# Interface changes in a minibinder against a Chloroflexota nucleotidyl transferase domain protein

The target is a polymerase nucleotidyl transferase domain-containing protein from Chloroflexota.

Target sequence: MTRAELSPAEAAALQAYVHALHARYGARLHDVVLFGSRARGEVHPNSDVDVLVILERPSAQELSEVRGLAFDIWLAYGVLLSIRAMSLAGWQALAAQQSLFYRHVLRDGISLLLLQPSHEGGSPQISP

Starting minibinder: SREALRELREAFRKFRRTGDKEYAKFALRANFKGHIKQVKRFLDYYEDQEKVRKFKKIFEEVFGL

Backbone model:
Amino acid sequence: MTRAELSPAEAAALQAYVHALHARYGARLHDVVLFGSRARGEVHPNSDVDVLVILERPSAQELSEVRGLAFDIWLAYGVLLSIRAMSLAGWQALAAQQSLFYRHVLRDGISLLLLQPSHEGGSPQISP
Amino acid sequence: SREALRELREAFRKFRRTGDKEYAKFALRANFKGHIKQVKRFLDYYEDQEKVRKFKKIFEEVFGL
């Protein structure tokens, strides 16, 4: 996790997004993972800030709310987050299939829950 | 383009703050004629958000969509 390159604005936006997700979903928020070029430290001016959100048993409305919170972050911070939202069951299915996406996230992903200013540290949750 | 999205953000923020539909129409006509497909794609992505739908309707009215 040592190679992520985020501007101060991007870091602030991600912190606010994770806080909003945690406030809304609590313990059902399984993980929030930065992936893609930002997580690898390969930054170009047009690179997306790619974020995976994993919820336990989300409704369709809750997956929509995950996107809506990212829209609010864009309005507040001017930072556009590219959101991939899925259920924990969906994530586990990708792991079972050893999908290319799963492998890329496992290799490069940085859990943003572990980076929260929390008094209770936790193990990375993206490993099976 | 990032520039179009920055202008859209400013227009959206002012509309959300004021509720001024005539300002929103003016801003959309002035700034986005060359970016209609990009802006449409962005607004469609968030069309399930109630807070976006009113602005999206104004956009569609302005550009005949």

All structures and effects described here come from computation, and none has been measured experimentally.

## Round 1: F12Y, R16Q, V52S

With F12Y, R16Q and V52S, predicted binding is greatly reduced. In the starting design, the first template, Phe12 (helix 1) and Val52 (helix 4) rest against target Phe71, while Arg16 forms a salt bridge with target Asp72. Added hydroxyls may suit this nonpolar surface poorly, but the variant cannot be placed reliably, so the cause is uncertain. The template stays.

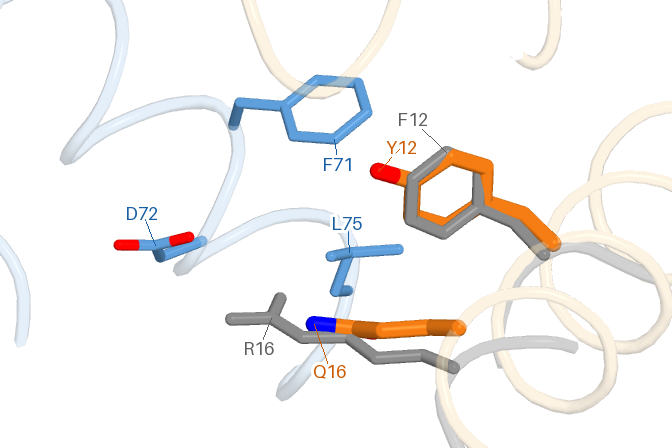
F12Y and R16Q near target Phe71, Asp72 and Leu75, with old side chains gray, new ones orange and target residues blue. The close-ups each come from a single predicted structure, whose polar contacts are dashed; some don't hold up in repeat predictions, and the text doesn't count them.

## Round 2: F12I, Y45F, Q49R

F12I, Y45F and Q49R leave predicted binding about unchanged. Ile12 trades target Phe71 for Trp74, and Phe45 (helix 3) still lies against target Arg67. In the binder's loop, Arg49 gives up glutamine's hydrogen bonds to target Ser64 and pairs with Asp72. Binder Arg16 and Asp48 lose their salt bridges, perhaps offsetting that gain. The changes are not kept.

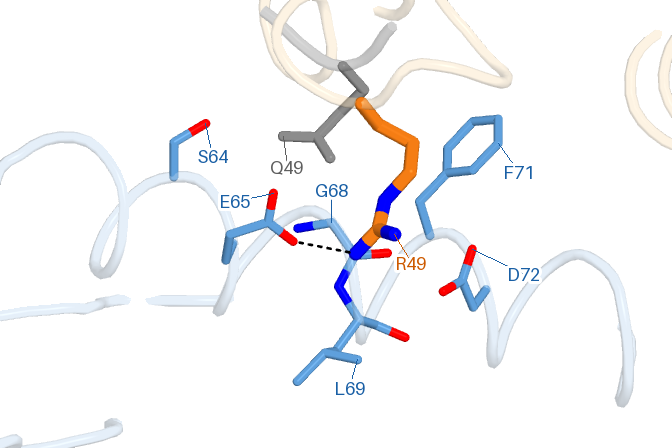
Q49R beside target Ser64, Glu65, Gly68 and Asp72.

## Round 3: R9V, Y46L

The modelled interface deteriorates sharply with R9V and Y46L. In the template, Arg9 (helix 1) hydrogen-bonds to the backbone of target Trp74, Leu75 and Ala76, which a valine side chain cannot do. Tyr46 (helix 3) covers target Arg67 and Phe71. No dependable binding arrangement emerges, and both changes are dropped.

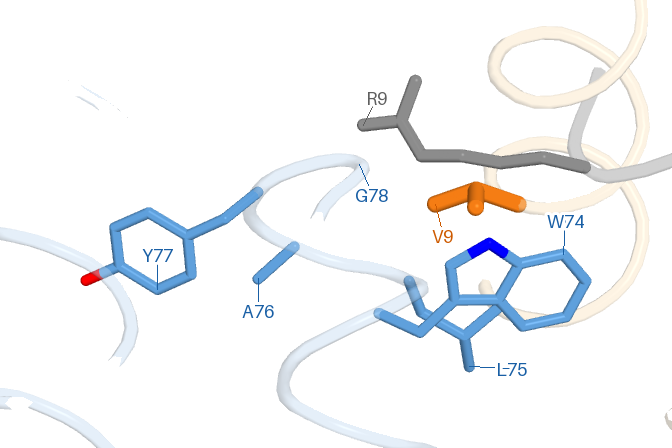
R9V beside target Trp74, Leu75 and Ala76.

## Round 4: R2A, R9S, Q49Y

R2A, R9S and Q49Y are predicted to weaken binding severely. They remove side chains that hydrogen-bond to the target backbone, at Pro45 for Arg2, Trp74 to Ala76 for Arg9, and Ser64 for Gln49. Serine is probably too short to replace Arg9, although the variant's position is too uncertain to tell. The template is retained.

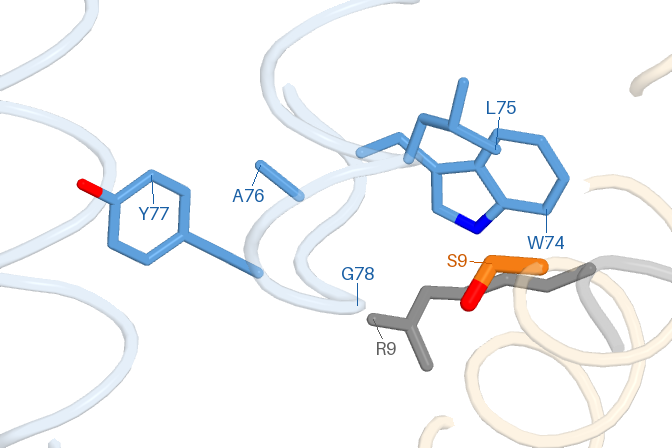
R9S near the target stretch from Trp74 to Gly78.

## Round 5: R2K, F42Q, Y45D

Predicted affinity is far lower with R2K, F42Q and Y45D. Template Phe42 (helix 3) sits among target Phe71, Trp74 and Leu80, and Tyr45 lies along target Arg67. Replacing both rings with polar groups plausibly removes important packing, though no trustworthy complex is obtained. The set is discarded.

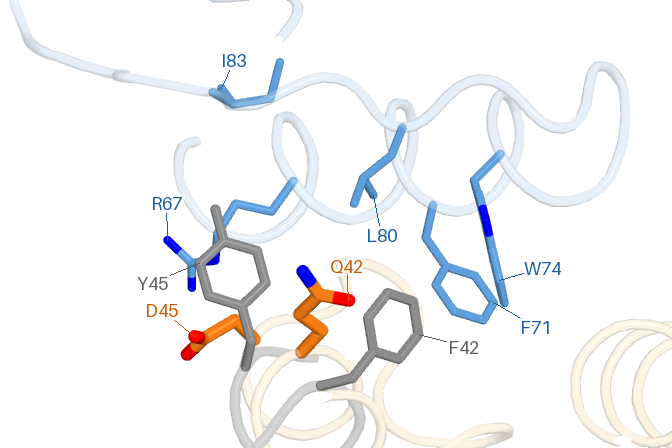
F42Q and Y45D, overlaid on the earlier design's pose, near target Arg67, Phe71, Trp74 and Leu80.

## Round 6: R2K, R13M, D48N

R2K, R13M and D48N are predicted to diminish binding. Lys2 preserves arginine's contacts with target Pro45 and Asn46. Met13 (helix 1) touches target Leu75 without the former backbone hydrogen bond, and Asn48 in the loop loses both the hydrogen bond to target Ser64 and the salt bridge to Arg67. Binder Arg9 and Arg16 also shed polar contacts. These combined losses may explain the result, and the template stays.

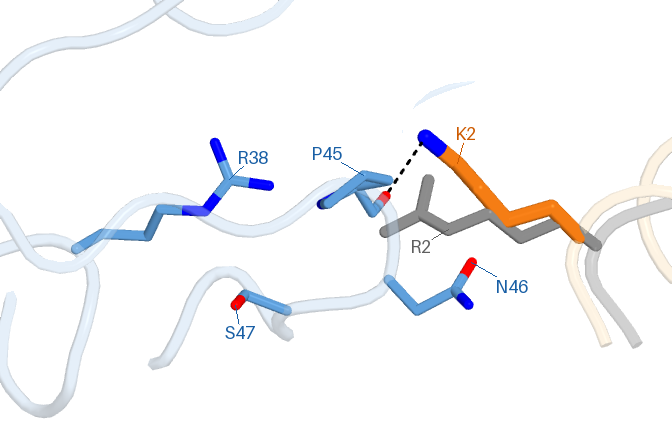
R2K beside target Arg38, Pro45 and Asn46.

## Round 7: D48V, Q49R

D48V and Q49R are predicted to strengthen binding. Val48 replaces aspartate's polar interactions with simple packing against target Ser64. Arg49 leaves Ser64 to form salt bridges with target Glu65 and Asp72 and a hydrogen bond to the Gly68 backbone, while binder Arg16 loses Asp72. A long cation appears to suit this acidic patch, but Q49R brought no net gain in round 2, so its context probably matters. This variant becomes the template.

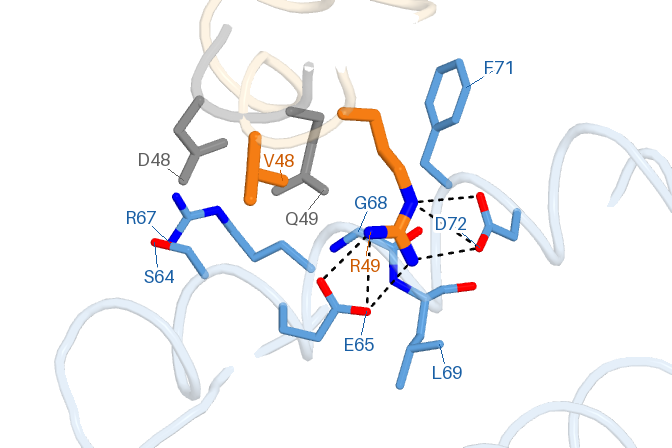
Q49R and D48V near target Ser64, Glu65, Gly68 and Asp72.

## Round 8: A24T, K51L, V52A

The modelled interface improves with A24T, K51L and V52A. Position 24 (helix 2) makes no lasting target contact before or after. Leu51 (helix 4) loses lysine's salt bridge to target Asp72 and only grazes Phe71 and Leu75, while Ala52 still meets Phe71. Elsewhere, binder Leu5 and Tyr46 gain target Leu80, and Phe12 gains Trp74. Smaller side chains may let the binder settle closer, although no single change can be credited. All three enter the template.

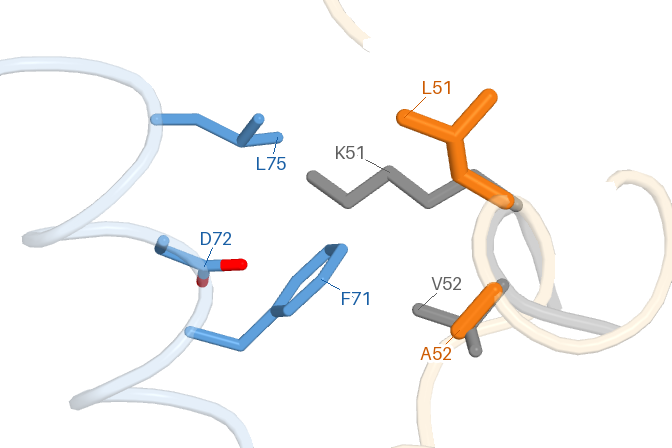
K51L and V52A beside target Phe71, Asp72 and Leu75.

## Round 9: F42Y, Y45Q

Predicted binding is reduced by F42Y and Y45Q. Tyr42 keeps target Leu80 but loses Phe71 and Trp74, suggesting that a hydroxyl fits this patch poorly. Template Tyr45 lies against target Arg67 and hydrogen-bonds to it and to the Ile83 backbone, whereas Gln45 merely brushes Arg67. Neither change is kept.

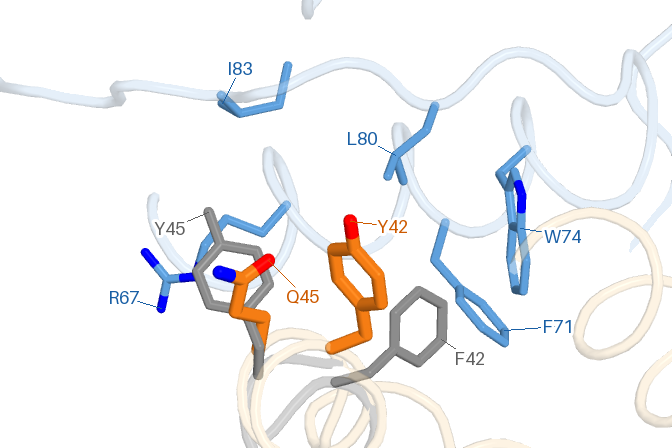
F42Y and Y45Q among target Arg67, Phe71, Trp74, Leu80 and Ile83.

## Round 10: Y45I, Y46R, R49D

Y45I, Y46R and R49D are predicted to weaken binding greatly. Ile45 loses tyrosine's hydrogen bonds and scarcely reaches target Arg67. Arg46 retains target Phe71 but not Arg67 or Leu80. Asp49 forfeits the salt bridges and puts a negative charge close to target Asp72, which is likely repulsive. The template stands.

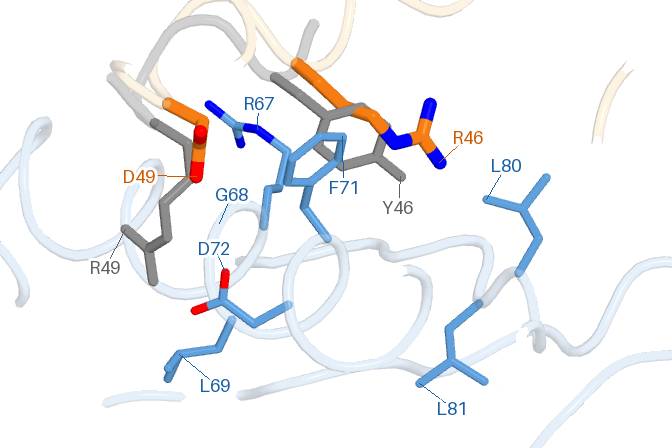
R49D and Y46R near target Arg67, Phe71, Asp72 and Leu80.

## Round 11: R2E, R49Y

With R2E and R49Y, predicted affinity is much lower. Glu2 (helix 1) removes a like-charge pairing with target Arg38, but also loses the hydrogen bond to the Pro45 backbone and most contact with Asn46. Tyr49 touches only target Gly68 and has no charge to offer Glu65 or Asp72. Any relief of repulsion seems outweighed, and the pair is dropped.

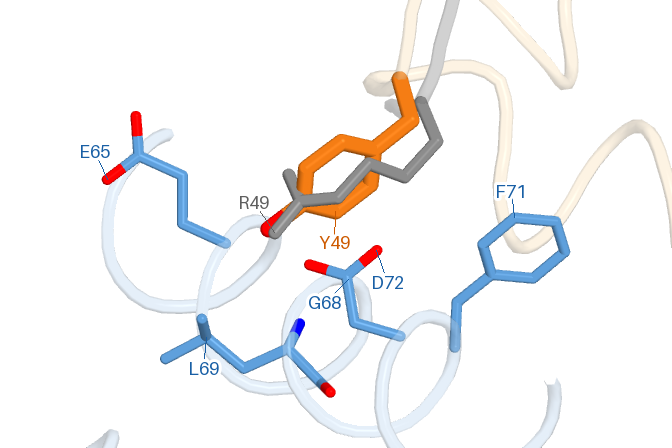
R49Y beside target Glu65, Gly68 and Asp72.

## Round 12: R13L, Q38L

Predicted binding is essentially unchanged by R13L and Q38L. Leu13 exchanges a backbone hydrogen bond to target Leu75 for nonpolar contact with that residue, and binder Arg9 loses its bond to target Ala76. Position 38 (helix 3) has no persistent target contact in either form. Packing may compensate for the lost bonds, but the template stays.

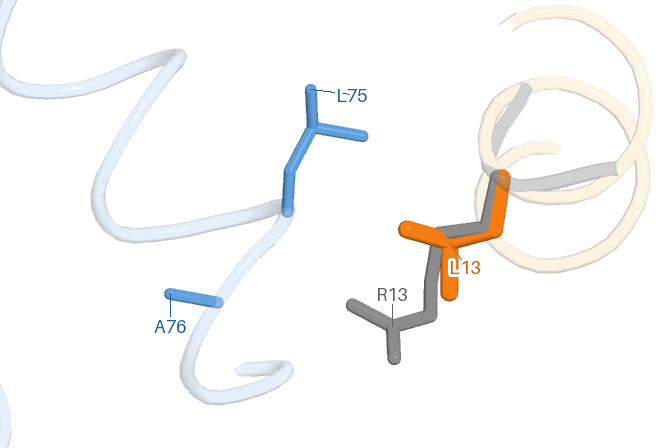
R13L next to target Leu75 and Ala76.

## Round 13: L8F, R49L, L51Q

L8F, R49L and L51Q are predicted to diminish binding drastically. Template Leu8 (helix 1) adjoins target Trp74, where a ring could be too bulky, while Leu51 is peripheral. Leucine at 49 cannot pair with the target's acidic residues. These explanations are tentative because the complex is not modelled with confidence, and nothing is carried forward.

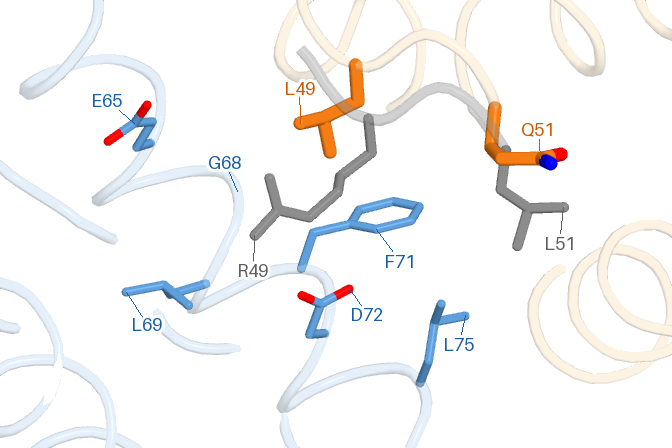
R49L and L51Q near target Glu65, Phe71, Asp72 and Leu75.

## Round 14: R2Q, F42I, R49V

The modelled interface deteriorates markedly under R2Q, F42I and R49V. Gln2 loses the hydrogen bond to target Pro45, and Ile42 keeps target Trp74 but not Phe71 or Leu80. Val49 touches target Gly68 and Phe71 without any salt bridge. Each loss could contribute, and the template is retained.

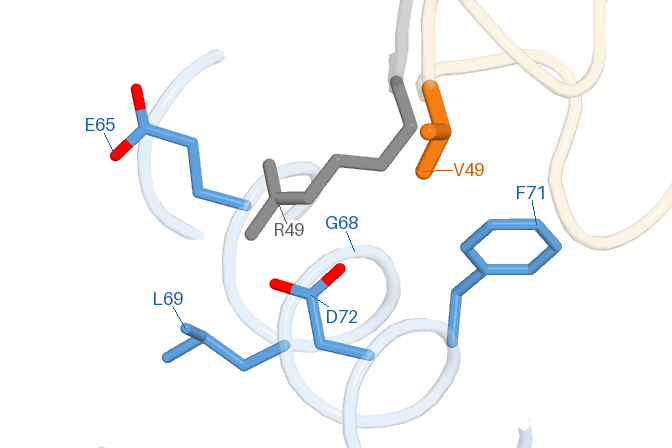
R49V beside target Glu65, Gly68, Phe71 and Asp72.

## Round 15: F12I, Y46F, V48G

F12I, Y46F and V48G make little difference to predicted affinity. Ile12 keeps target Phe71, Trp74 and Leu75. Phe46 keeps Phe71 and Leu80 while trading Arg67 for Ala70, and Gly48 largely loses Ser64. Other packing shifts both ways, and binder Tyr45 loses its bond to target Ile83. Preserved hydrophobic coverage may explain the tolerance. The changes are not adopted.

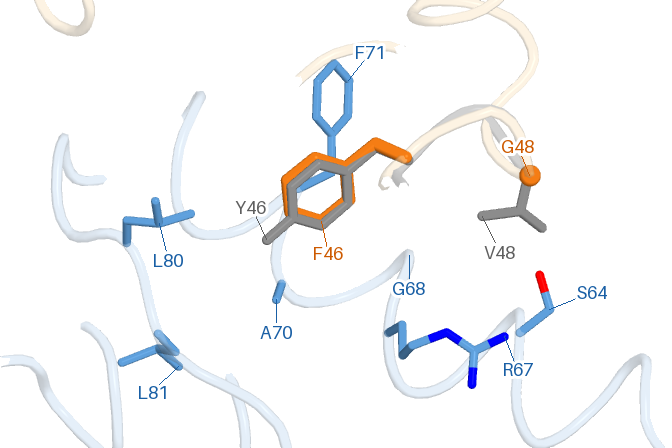
Y46F and V48G near target Ser64, Arg67, Ala70, Phe71 and Leu80.

## Round 16: L5Y, R13A, R16M

Predicted binding is far weaker with L5Y, R13A and R16M. Leu5 (helix 1) contacts target Trp74 and Leu80, but Tyr5 keeps only Leu80, which binder Tyr46 now loses. Ala13 no longer engages target Leu75, and Met16 drops an already marginal contact there. The larger ring may disturb the fit while alanine leaves a gap. The template stays.

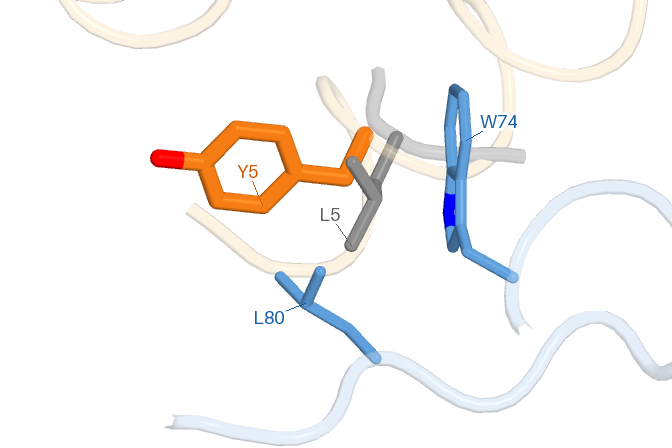
L5Y beside target Trp74 and Leu80.

## Round 17: Y45W, V48L, R49M

Y45W, V48L and R49M lower predicted affinity. Trp45 still lies against target Arg67 but lacks tyrosine's hydrogen bonds, and Leu48 adds contact with target Glu65. Met49 preserves packing with target Gly68 and Phe71 but loses the polar interactions, suggesting that length cannot stand in for charge. The set is discarded.

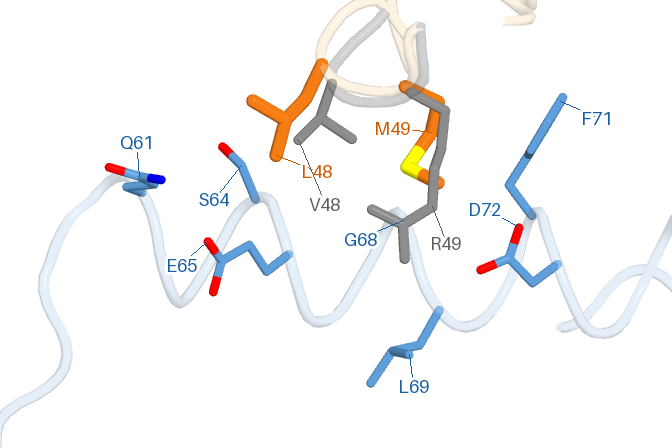
R49M and V48L near target Ser64, Glu65, Gly68 and Asp72.

## Round 18: R9I, R13S

R9I and R13S are predicted to weaken binding severely. Both template arginines hydrogen-bond to the backbone at the end of the target helix carrying Leu75, where exposed carbonyls typically welcome cationic donors. Isoleucine offers no such donor and serine has little reach. The variant's placement is unresolved, and the template is kept.

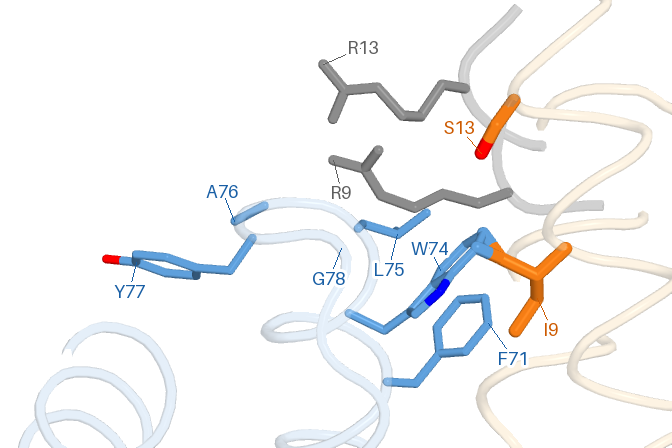
R9I and R13S near target Trp74, Leu75 and Ala76.

## Final design

The best design is the template from round 8, carrying A24T, D48V, Q49R, K51L and V52A. Its interface is confidently modelled, and its predicted binding is far stronger than that of the starting design.

Final sequence: SREALRELREAFRKFRRTGDKEYTKFALRANFKGHIKQVKRFLDYYEVRELARKFKKIFEEVFGL

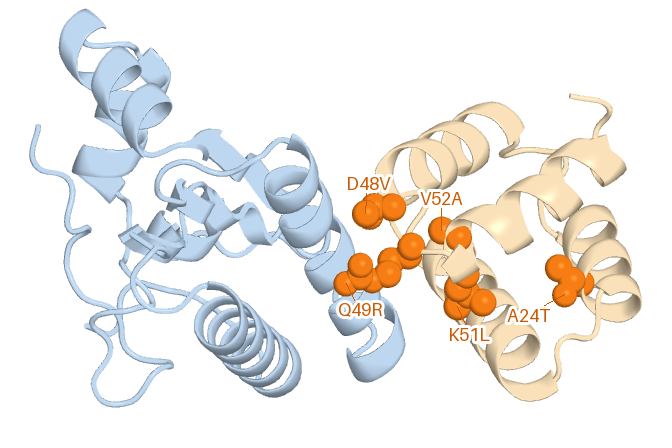
The final complex, with the target pale blue, the binder pale orange and side chains that differ from the start as orange spheres.

## What the target wants

The predictions favor nonpolar coverage of target Phe71, Trp74, Leu75 and Leu80, supplied by binder Leu5, Leu8, Phe12, Phe42, Tyr46 and Ala52. Isoleucine at 12 and phenylalanine at 46 appear tolerated, while Phe42 is best retained. Tyr45 suits target Arg67, with phenylalanine accepted in an earlier template.

Around this patch, the predictions favor long cationic side chains on the binder: Arg49 between target Glu65 and Asp72, Arg9 at the backbone of Trp74 to Ala76, and Arg2 at Pro45. Position 13 can meet target Leu75 with arginine or leucine, and position 48 accepts a small uncharged residue such as valine or glycine.

Because changes always came in groups, each preference is an inference. The predictions argue against replacing Arg9 or Arg49, placing an acid beside target Asp72, shortening position 13, and adding polar groups or extra bulk to the hydrophobic patch.